The target is a polyhydroxyalkanoic acid system protein from Candidatus Accumulibacter, or possibly one domain of it. The binder is a 120-residue nanobody.

Target sequence: MSDINIRRQHGKTRADARSSAEHMASELKEEFDLDYAWNGDVMRFKRPGLTGELSLDDSEVTLHIHLGFLLFALKPTIEREVHRFFDENFPT

Starting nanobody: EVQLVESGGGLVQAGGSLRLSCAASGFTIRGFLATWYRQAPGKEREWVAAILGPDIIEYADSVKGRFTISRDNSKNTVYLQMNSLKPEDTAVYYCNVEDLRRLGPEGRYWGQGTQVTVSS

Here is the predicted structure of the unmutated complex.
């Protein structure tokens, strides 16, 4: 099993951070065909071989993605794309 | 011409069994990730079983121990054996195949679905 973890100060209002998270989720859905849904301030992702969570508070965004063995061989590619989408929506 | 065609759906009583087939034509499914999804009316789709290779298989918790996915590359077909069926298994079942070497929607194919209805 493999994990991808990203934590960042977002520098946005909570509403803007949530909007950015929705945009990133739509990009991930297009690229990897995953489903997502909010439960409070946590967005959960899933598809065969991948689960994940994005958490927001007033200052930080945190992303955790867990890869199963169906997608293990693609970890370098998935990690690169996840970081790209994350950086585009939550720039430093 | 690329096509996936599901078959084997029908009406069955609770506790019964069905075997679904997903036959591919116009391409070879060897090496693709094959996934069975299901969708009940008014609900979001959910995956239930996925197979990438003989030893690389995953199931959703709701179907573990009851459903078995398999693939016969010589027949270019993916199967879903469904045992101990429950009314909550009622849905249209879709076959999806995905070329994991090609990210994005162009490497993904969907069948048109087959209805499974489980009566109590």

The target's site has an acid-rich side, where helical Lys29, Glu30, Glu31 and Phe32 lead into loop residue Asp33 and strand residue Asp35. Another strand supplies Arg47, followed by Pro48 and Gly49. The greasy side comprises loop residues Phe69, Leu70, Leu71 and Leu74, with Thr77 and Ile78 in a helix.

Every structure here, and every gain or loss, is a computed estimate rather than a measurement. Each step swaps residues in the parent, the best nanobody so far, and is compared with it. Numbering runs sequentially along each chain, without an antibody scheme.

## Step 1: Positions 98 and 108

Q: In CDR3, Glu98 forms a salt bridge with target Arg47, while Arg108 hydrogen-bonds to the backbone of target Glu30 and Glu31 and rests against Asp33. What follows from swapping glutamate 98 to aspartate and arginine 108 to tyrosine?

A: The calculation strongly disfavors the pair and finds no reliable pose. Aspartate has less reach and tyrosine lacks arginine's charge, so either could be responsible.

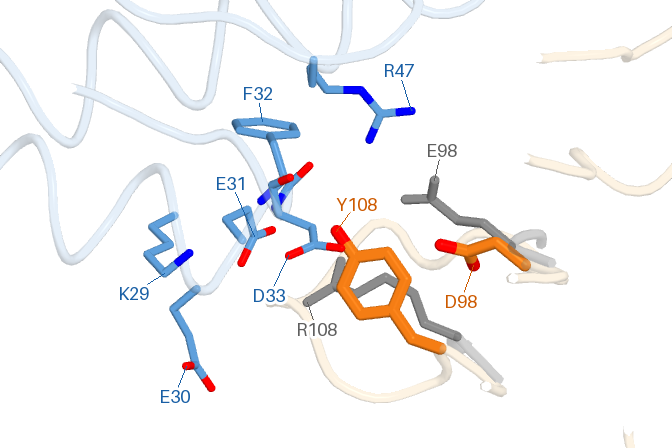
Glutamate 98 to aspartate and arginine 108 to tyrosine, overlaid on the parent's pose near target Glu30, Glu31, Asp33 and Arg47, with old side chains gray, new ones orange and target residues blue. Dashes in these pictures mark polar contacts in a single prediction; the text goes by what most predictions agree on, which may be fewer bonds.

## Step 2: Position 104

Q: Gly104 in CDR3 makes a backbone-to-backbone hydrogen bond with target Glu31. What about glycine 104 to leucine?

A: It is predicted to be damaging, and the pose becomes uncertain. Such a close approach may need glycine's small size or flexibility.

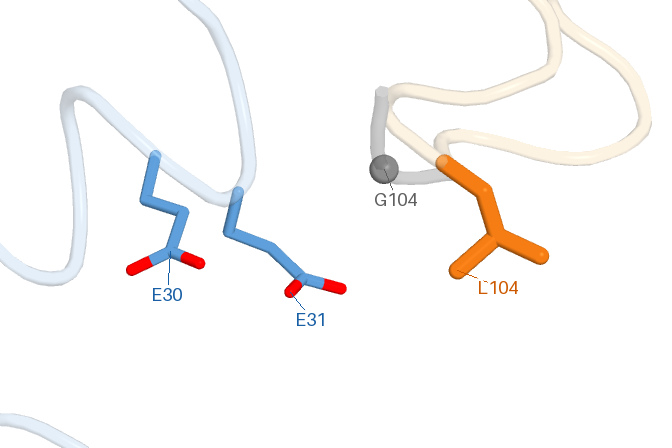
Glycine 104 to leucine, beside target Glu30 and Glu31.

## Step 3: Positions 58 and 104

Q: Glu58 in CDR2 lies against target Phe69 and Leu70. What if glutamate 58 to aspartate joins glycine 104 to leucine, at the Glu31 contact?

A: This is strongly disfavored, with no dependable pose. It fares worse than Leu104 alone, hinting that the shorter acid covers the greasy loop less well.

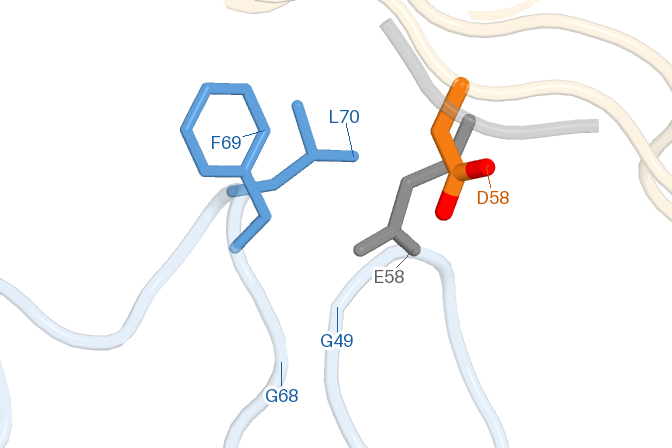
Glutamate 58 to aspartate, near target Phe69 and Leu70.

## Step 4: Positions 55 and 104

Q: Asp55 in CDR2 only grazes target Phe69, while Gly104 bonds to target Glu31. How do aspartate 55 to glutamate and glycine 104 to proline fare?

A: Heavy damage is predicted, and the docking is unclear. Proline constrains the backbone and has no amide hydrogen, making it a plausible but unisolated cause.

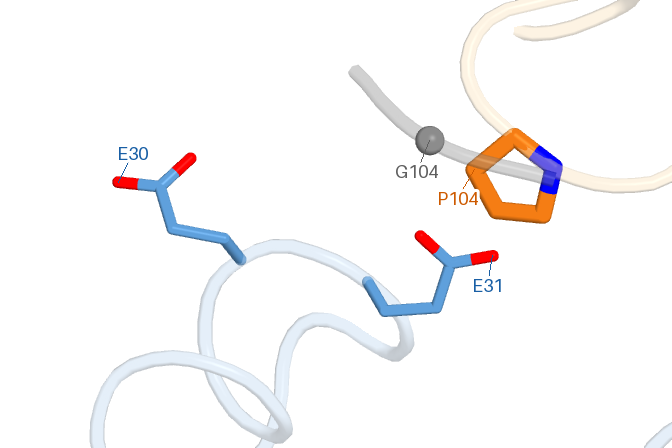
Glycine 104 to proline, beside target Glu30 and Glu31.

## Step 5: Positions 33 and 58

Q: Leu33 in CDR1 touches target Leu70, as does Glu58. What comes of leucine 33 to phenylalanine with glutamate 58 to aspartate?

A: The calculation disfavors them and offers no trustworthy pose. Adding bulk on one side of Leu70 while shortening the other may spoil the fit.

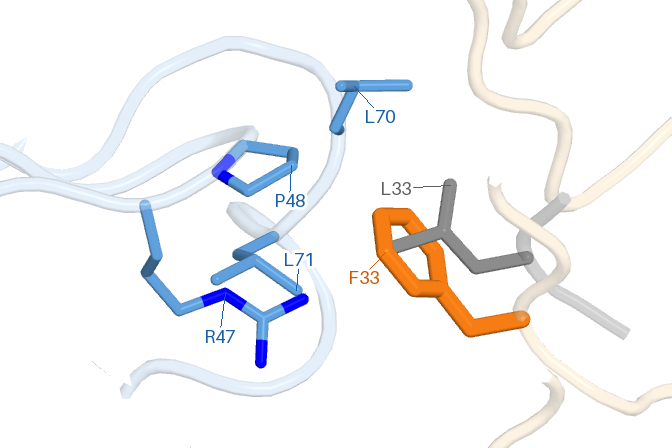
Leucine 33 to phenylalanine, near target Pro48 and Leu70.

## Step 6: Positions 52 and 108

Q: Leu52 in CDR2 also meets target Leu70, and Arg108 holds the backbone of target Glu30 and Glu31. What about leucine 52 to glycine with arginine 108 to methionine?

A: The combination is predicted to be damaging, leaving the pose unresolved. Glycine gives up a packing surface and methionine cannot donate arginine's hydrogen bonds; either loss might matter.

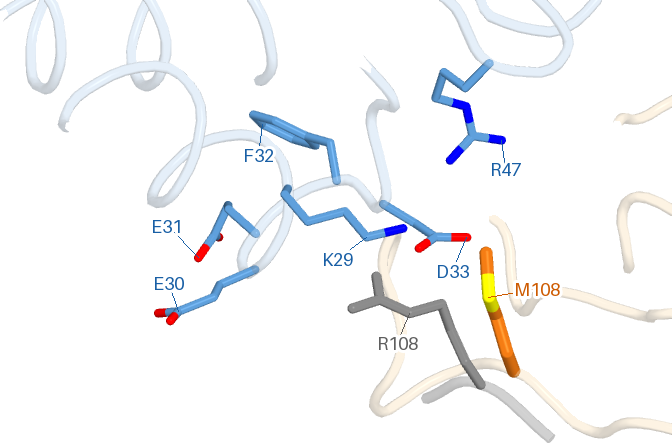
Arginine 108 to methionine, near target Glu30, Glu31 and Asp33.

## Step 7: Positions 55 and 103

Q: Asp55 brushes target Phe69, and Leu103 in CDR3 leans on target Phe32. What happens with aspartate 55 to isoleucine and leucine 103 to glycine?

A: They are strongly disfavored, and no convincing complex emerges. Losing hydrophobic cover at 103 is one possible reason, though Ile55 may contribute.

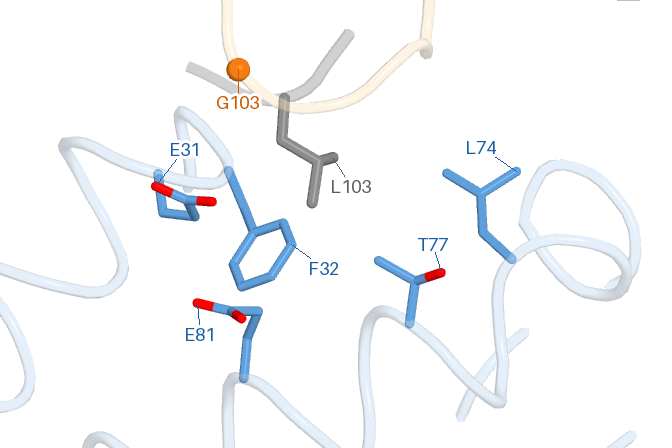
Leucine 103 to glycine, overlaid on the parent's pose near target Phe32 and Leu74.

## Step 8: Positions 100 and 104

Q: Leu100 in CDR3 nestles against target Leu71 and Leu74, and Gly104 meets target Glu31. How about leucine 100 to phenylalanine with glycine 104 to aspartate?

A: The predicted damage is large, with no settled pose. Aspartate brings negative charge toward an acidic helix, so the ring at 100 need not be to blame.

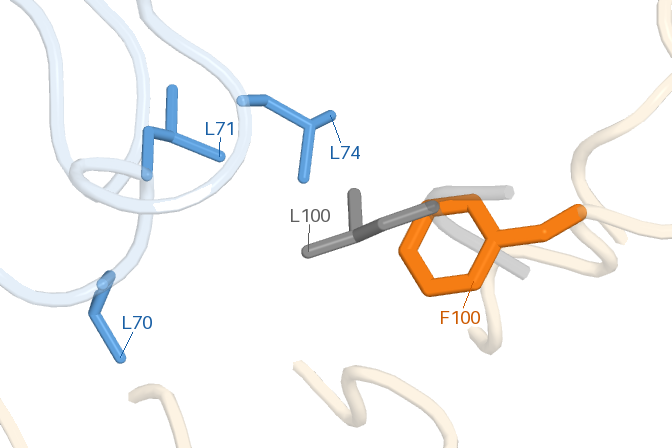
Leucine 100 to phenylalanine, overlaid on the parent's pose near target Leu71 and Leu74.

## Step 9: Positions 98 and 105

Q: Glu98 pairs with target Arg47, and Pro105 in CDR3 sits against target Glu30. What do glutamate 98 to arginine and proline 105 to methionine bring?

A: The calculation strongly disfavors this variant and cannot place it reliably. Arg98 would face a like charge, and methionine might loosen the loop.

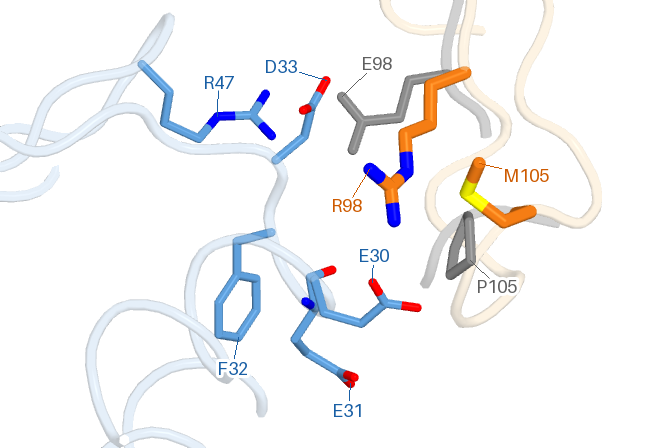
Glutamate 98 to arginine and proline 105 to methionine, overlaid on the parent's pose near target Glu30 and Arg47.

## Step 10: Position 52

Q: Leu52 rests on target Leu70. What does leucine 52 to arginine do?

A: It is predicted to be advantageous and enters the parent. Arg52 still lies against Leu70 and adds a hydrogen bond to its backbone, although Pro105 loses touch with target Glu30. Arginine probably suits this loop because its stem covers greasy surface while its tip reaches a backbone carbonyl.

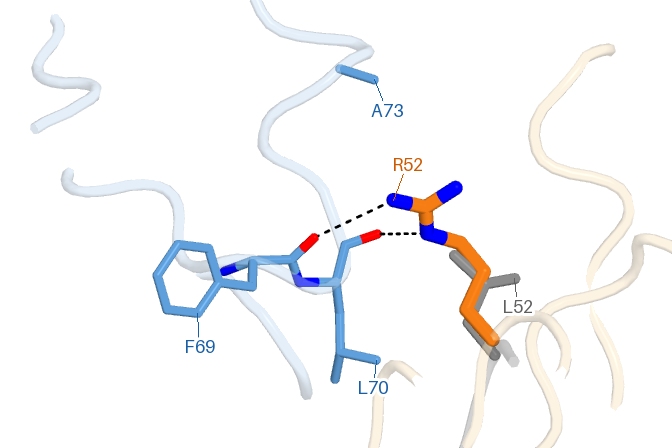
Leucine 52 to arginine, beside target Phe69 and Leu70.

## Step 11: Positions 33 and 108

Q: Leu33 contacts target Leu70, and Arg108 bonds to target Glu30 and Glu31. What results from leucine 33 to tyrosine and arginine 108 to leucine?

A: Both together are predicted to be very damaging, and the pose is uncertain. Leucine offers the acidic patch no charge or side-chain donors, while tyrosine may crowd Leu70.

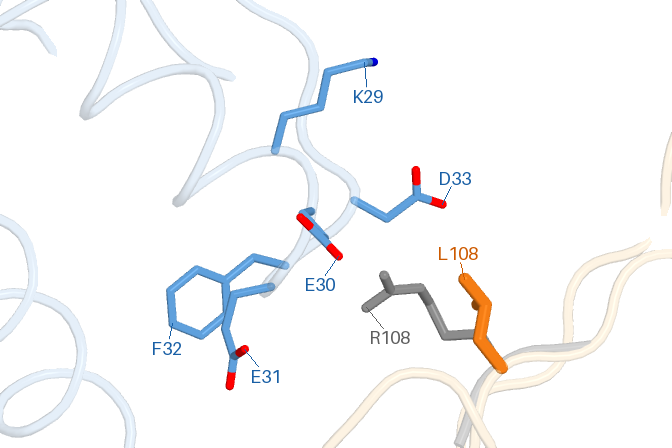
Arginine 108 to leucine, overlaid on the parent's pose near target Glu30, Glu31 and Asp33.

## Step 12: Position 104

Q: With Gly104 bonded to the backbone of target Glu31, how does glycine 104 to glutamate fare?

A: The calculation disfavors it. Glu104 loses the bond and only skims Glu31, while binder Leu103 gains contact with target Leu74 and Ile78. Since leucine at 104 also does worse, having a side chain may matter more than its charge.

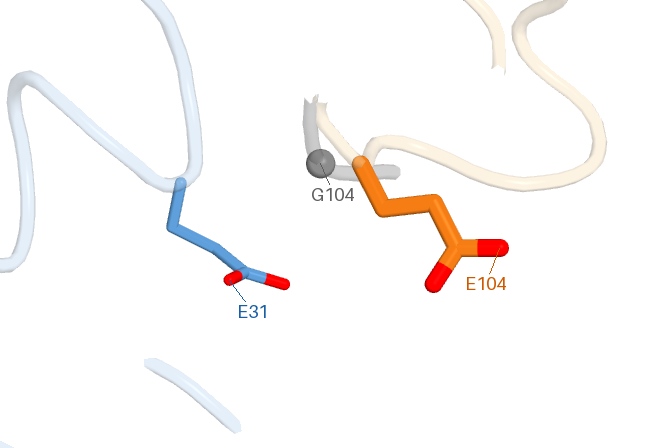
Glycine 104 to glutamate, beside target Glu31.

## Step 13: Position 98

Q: Glu98 makes the salt bridge to target Arg47. What about glutamate 98 to asparagine alone?

A: Severe damage is predicted, with no credible pose. Asparagine is shorter and neutral. Together with the aspartate and arginine variants, this suggests that the position needs both negative charge and reach.

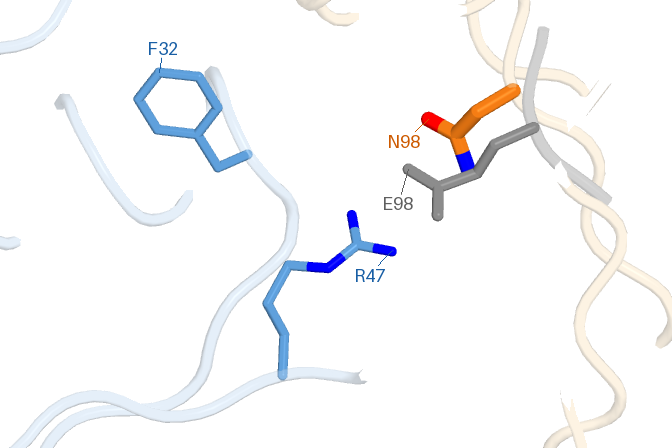
Glutamate 98 to asparagine, near target Phe32 and Arg47.

## Step 14: Positions 54 and 101

Q: Neither Pro54 in CDR2 nor Arg101 in CDR3 touches the target consistently. What follows from proline 54 to aspartate and arginine 101 to aspartate?

A: The pair is favored by the calculation, and both swaps are kept. Neither aspartate makes a lasting contact, but the binder's framework Arg45 gains a hydrogen bond to the backbone of target Asp33 and touches target Asp35. The effect seems indirect, and the contacts do not reveal its cause.

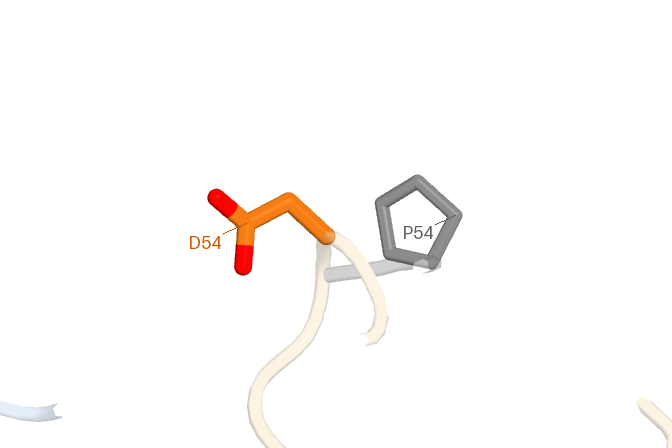
Proline 54 to aspartate, with no target residue close enough to draw.

## Step 15: Positions 35 and 50

Q: Thr35 in CDR1 and Ala50 in CDR2 both press on target Pro48. What happens with threonine 35 to glycine and alanine 50 to serine?

A: This is predicted to be damaging. Gly35 loses contact, and Ser50 meets target Leu70 instead. Binder Leu33 leaves Leu70, and Arg45 loses its backbone bond to target Asp33 while moving away from the like-charged Lys29. Removing support around Pro48 probably shifts the interface.

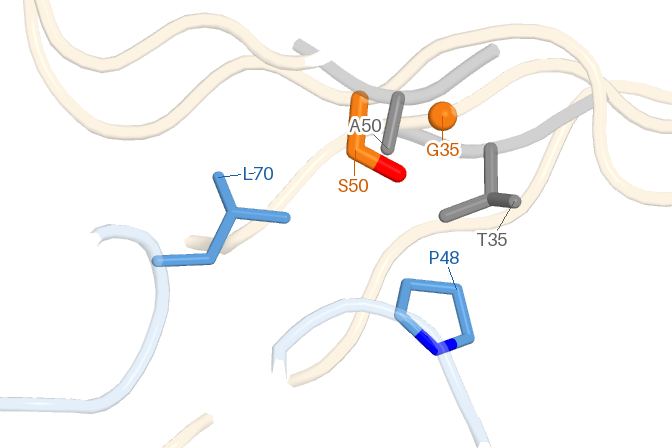
Threonine 35 to glycine and alanine 50 to serine, near target Pro48 and Leu70.

## Step 16: Positions 33 and 104

Q: Leu33 and Gly104 normally meet target Leu70 and Glu31, respectively. What about leucine 33 to glutamine with glycine 104 to aspartate?

A: The calculation strongly disfavors them, and no clear pose forms. A polar group beside Leu70 and an acid beside Glu31 are both plausible liabilities.

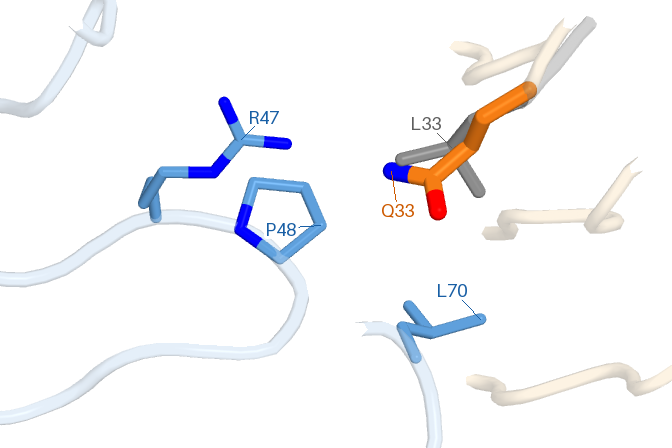
Leucine 33 to glutamine, near target Pro48 and Leu70.

## Step 17: Positions 56 and 108

Q: Ile56 in CDR2 covers target Phe69 and Leu70, and Arg108 bonds to target Glu30 and Glu31. How do isoleucine 56 to tyrosine and arginine 108 to isoleucine fare?

A: They are predicted to be highly damaging. Tyr56 keeps Phe69 but trades Leu70 for target Phe72, and Ile108 retains only target Asp33. Binder Arg45 also loses the contacts gained in step 14. The missing hydrogen bonds may explain much of this, though Tyr56 is not cleared.

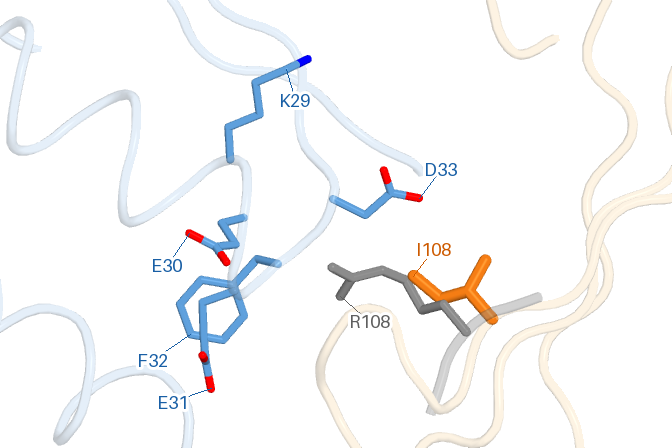
Arginine 108 to isoleucine, near target Glu30, Glu31 and Asp33.

## Step 18: Position 108

Q: Arg108 touches target Asp33 besides bonding to Glu30 and Glu31. What does arginine 108 to proline do by itself?

A: It is strongly disfavored. Pro108 touches Asp33 but loses both bonds, binder Glu98 now sits near the like-charged Asp33, and Arg45 again gives up its newer contacts. Arginine probably both anchors the helix end and offsets the local acidity, which none of its replacements can do.

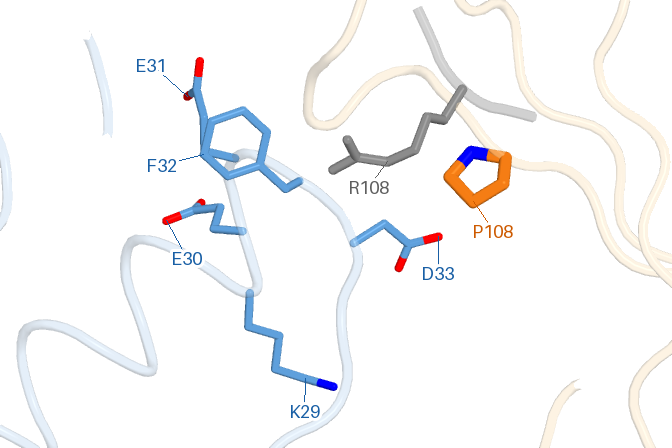
Arginine 108 to proline, near target Glu30, Glu31 and Asp33.

## Step 19: Positions 30 and 103

Q: Arg30 in CDR1 has no stable contact, and Leu103 now rests on target Leu74. What comes of arginine 30 to serine and leucine 103 to tryptophan?

A: The pair is predicted to be advantageous, and both are carried forward. Ser30 stays out of contact, while Trp103 spans target Glu31, Phe32, Leu71 and Ile78. The broad ring plausibly fills the space between the site's two sides, although its effect is not separated from that of Ser30.

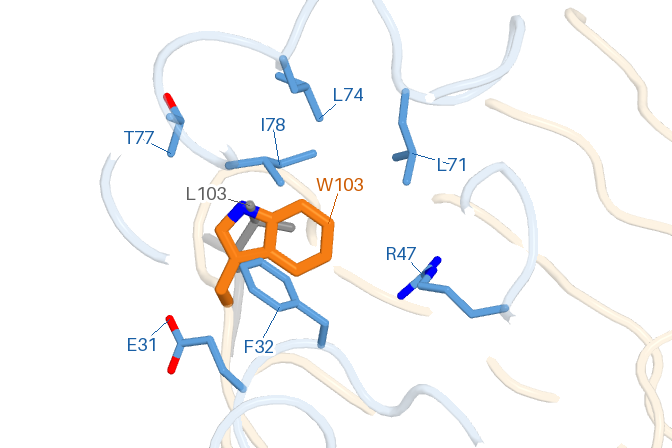
Leucine 103 to tryptophan, among target Glu31, Phe32, Leu71 and Ile78.

## The resulting design

The best design comes from step 19 and carries Ser30, Arg52, Asp54, Asp101 and Trp103. The calculation strongly favors it over the start and models its interface confidently.

Final nanobody: EVQLVESGGGLVQAGGSLRLSCAASGFTISGFLATWYRQAPGKEREWVAAIRGDDIIEYADSVKGRFTISRDNSKNTVYLQMNSLKPEDTAVYYCNVEDLDRWGPEGRYWGQGTQVTVSS

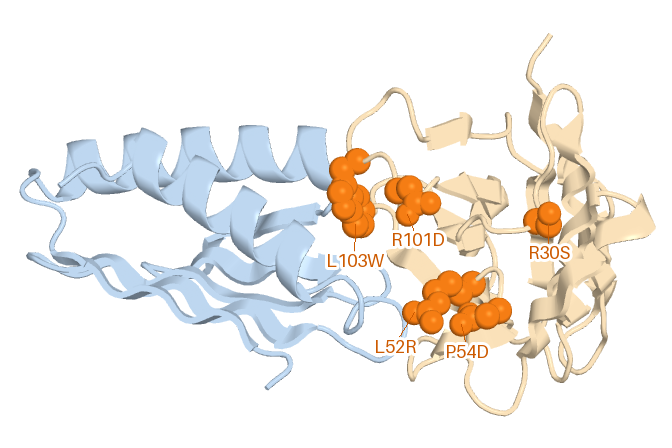
The final complex, with the target pale blue, the binder pale orange and side chains that differ from the start as orange spheres.

## What this target wants

On the charged side, the predictions favor binder Glu98 reaching target Arg47, Arg108 bonding to the backbone of target Glu30 and Glu31, and glycine at 104 for a close approach to Glu31. Single swaps support all three. Framework Arg45 adds modelled salt bridges to target Asp33 and Asp35.

On the greasy side, they favor Arg52, which combines packing with bonds to the backbone of target Phe69 and Leu70. Binder Leu33, Ile56 and Glu58 surround Leu70, Leu100 covers target Leu71 and Leu74, and Thr35, Tyr37 and Trp47 enclose target Pro48. A large aromatic at 103 appears to suit the gap between target Phe32 and Ile78, though that evidence comes from a paired swap.

The predictions argue against shortening, neutralizing or reversing the acid at 98, adding a side chain at 104, removing arginine at 108, or stripping the packing around target Pro48.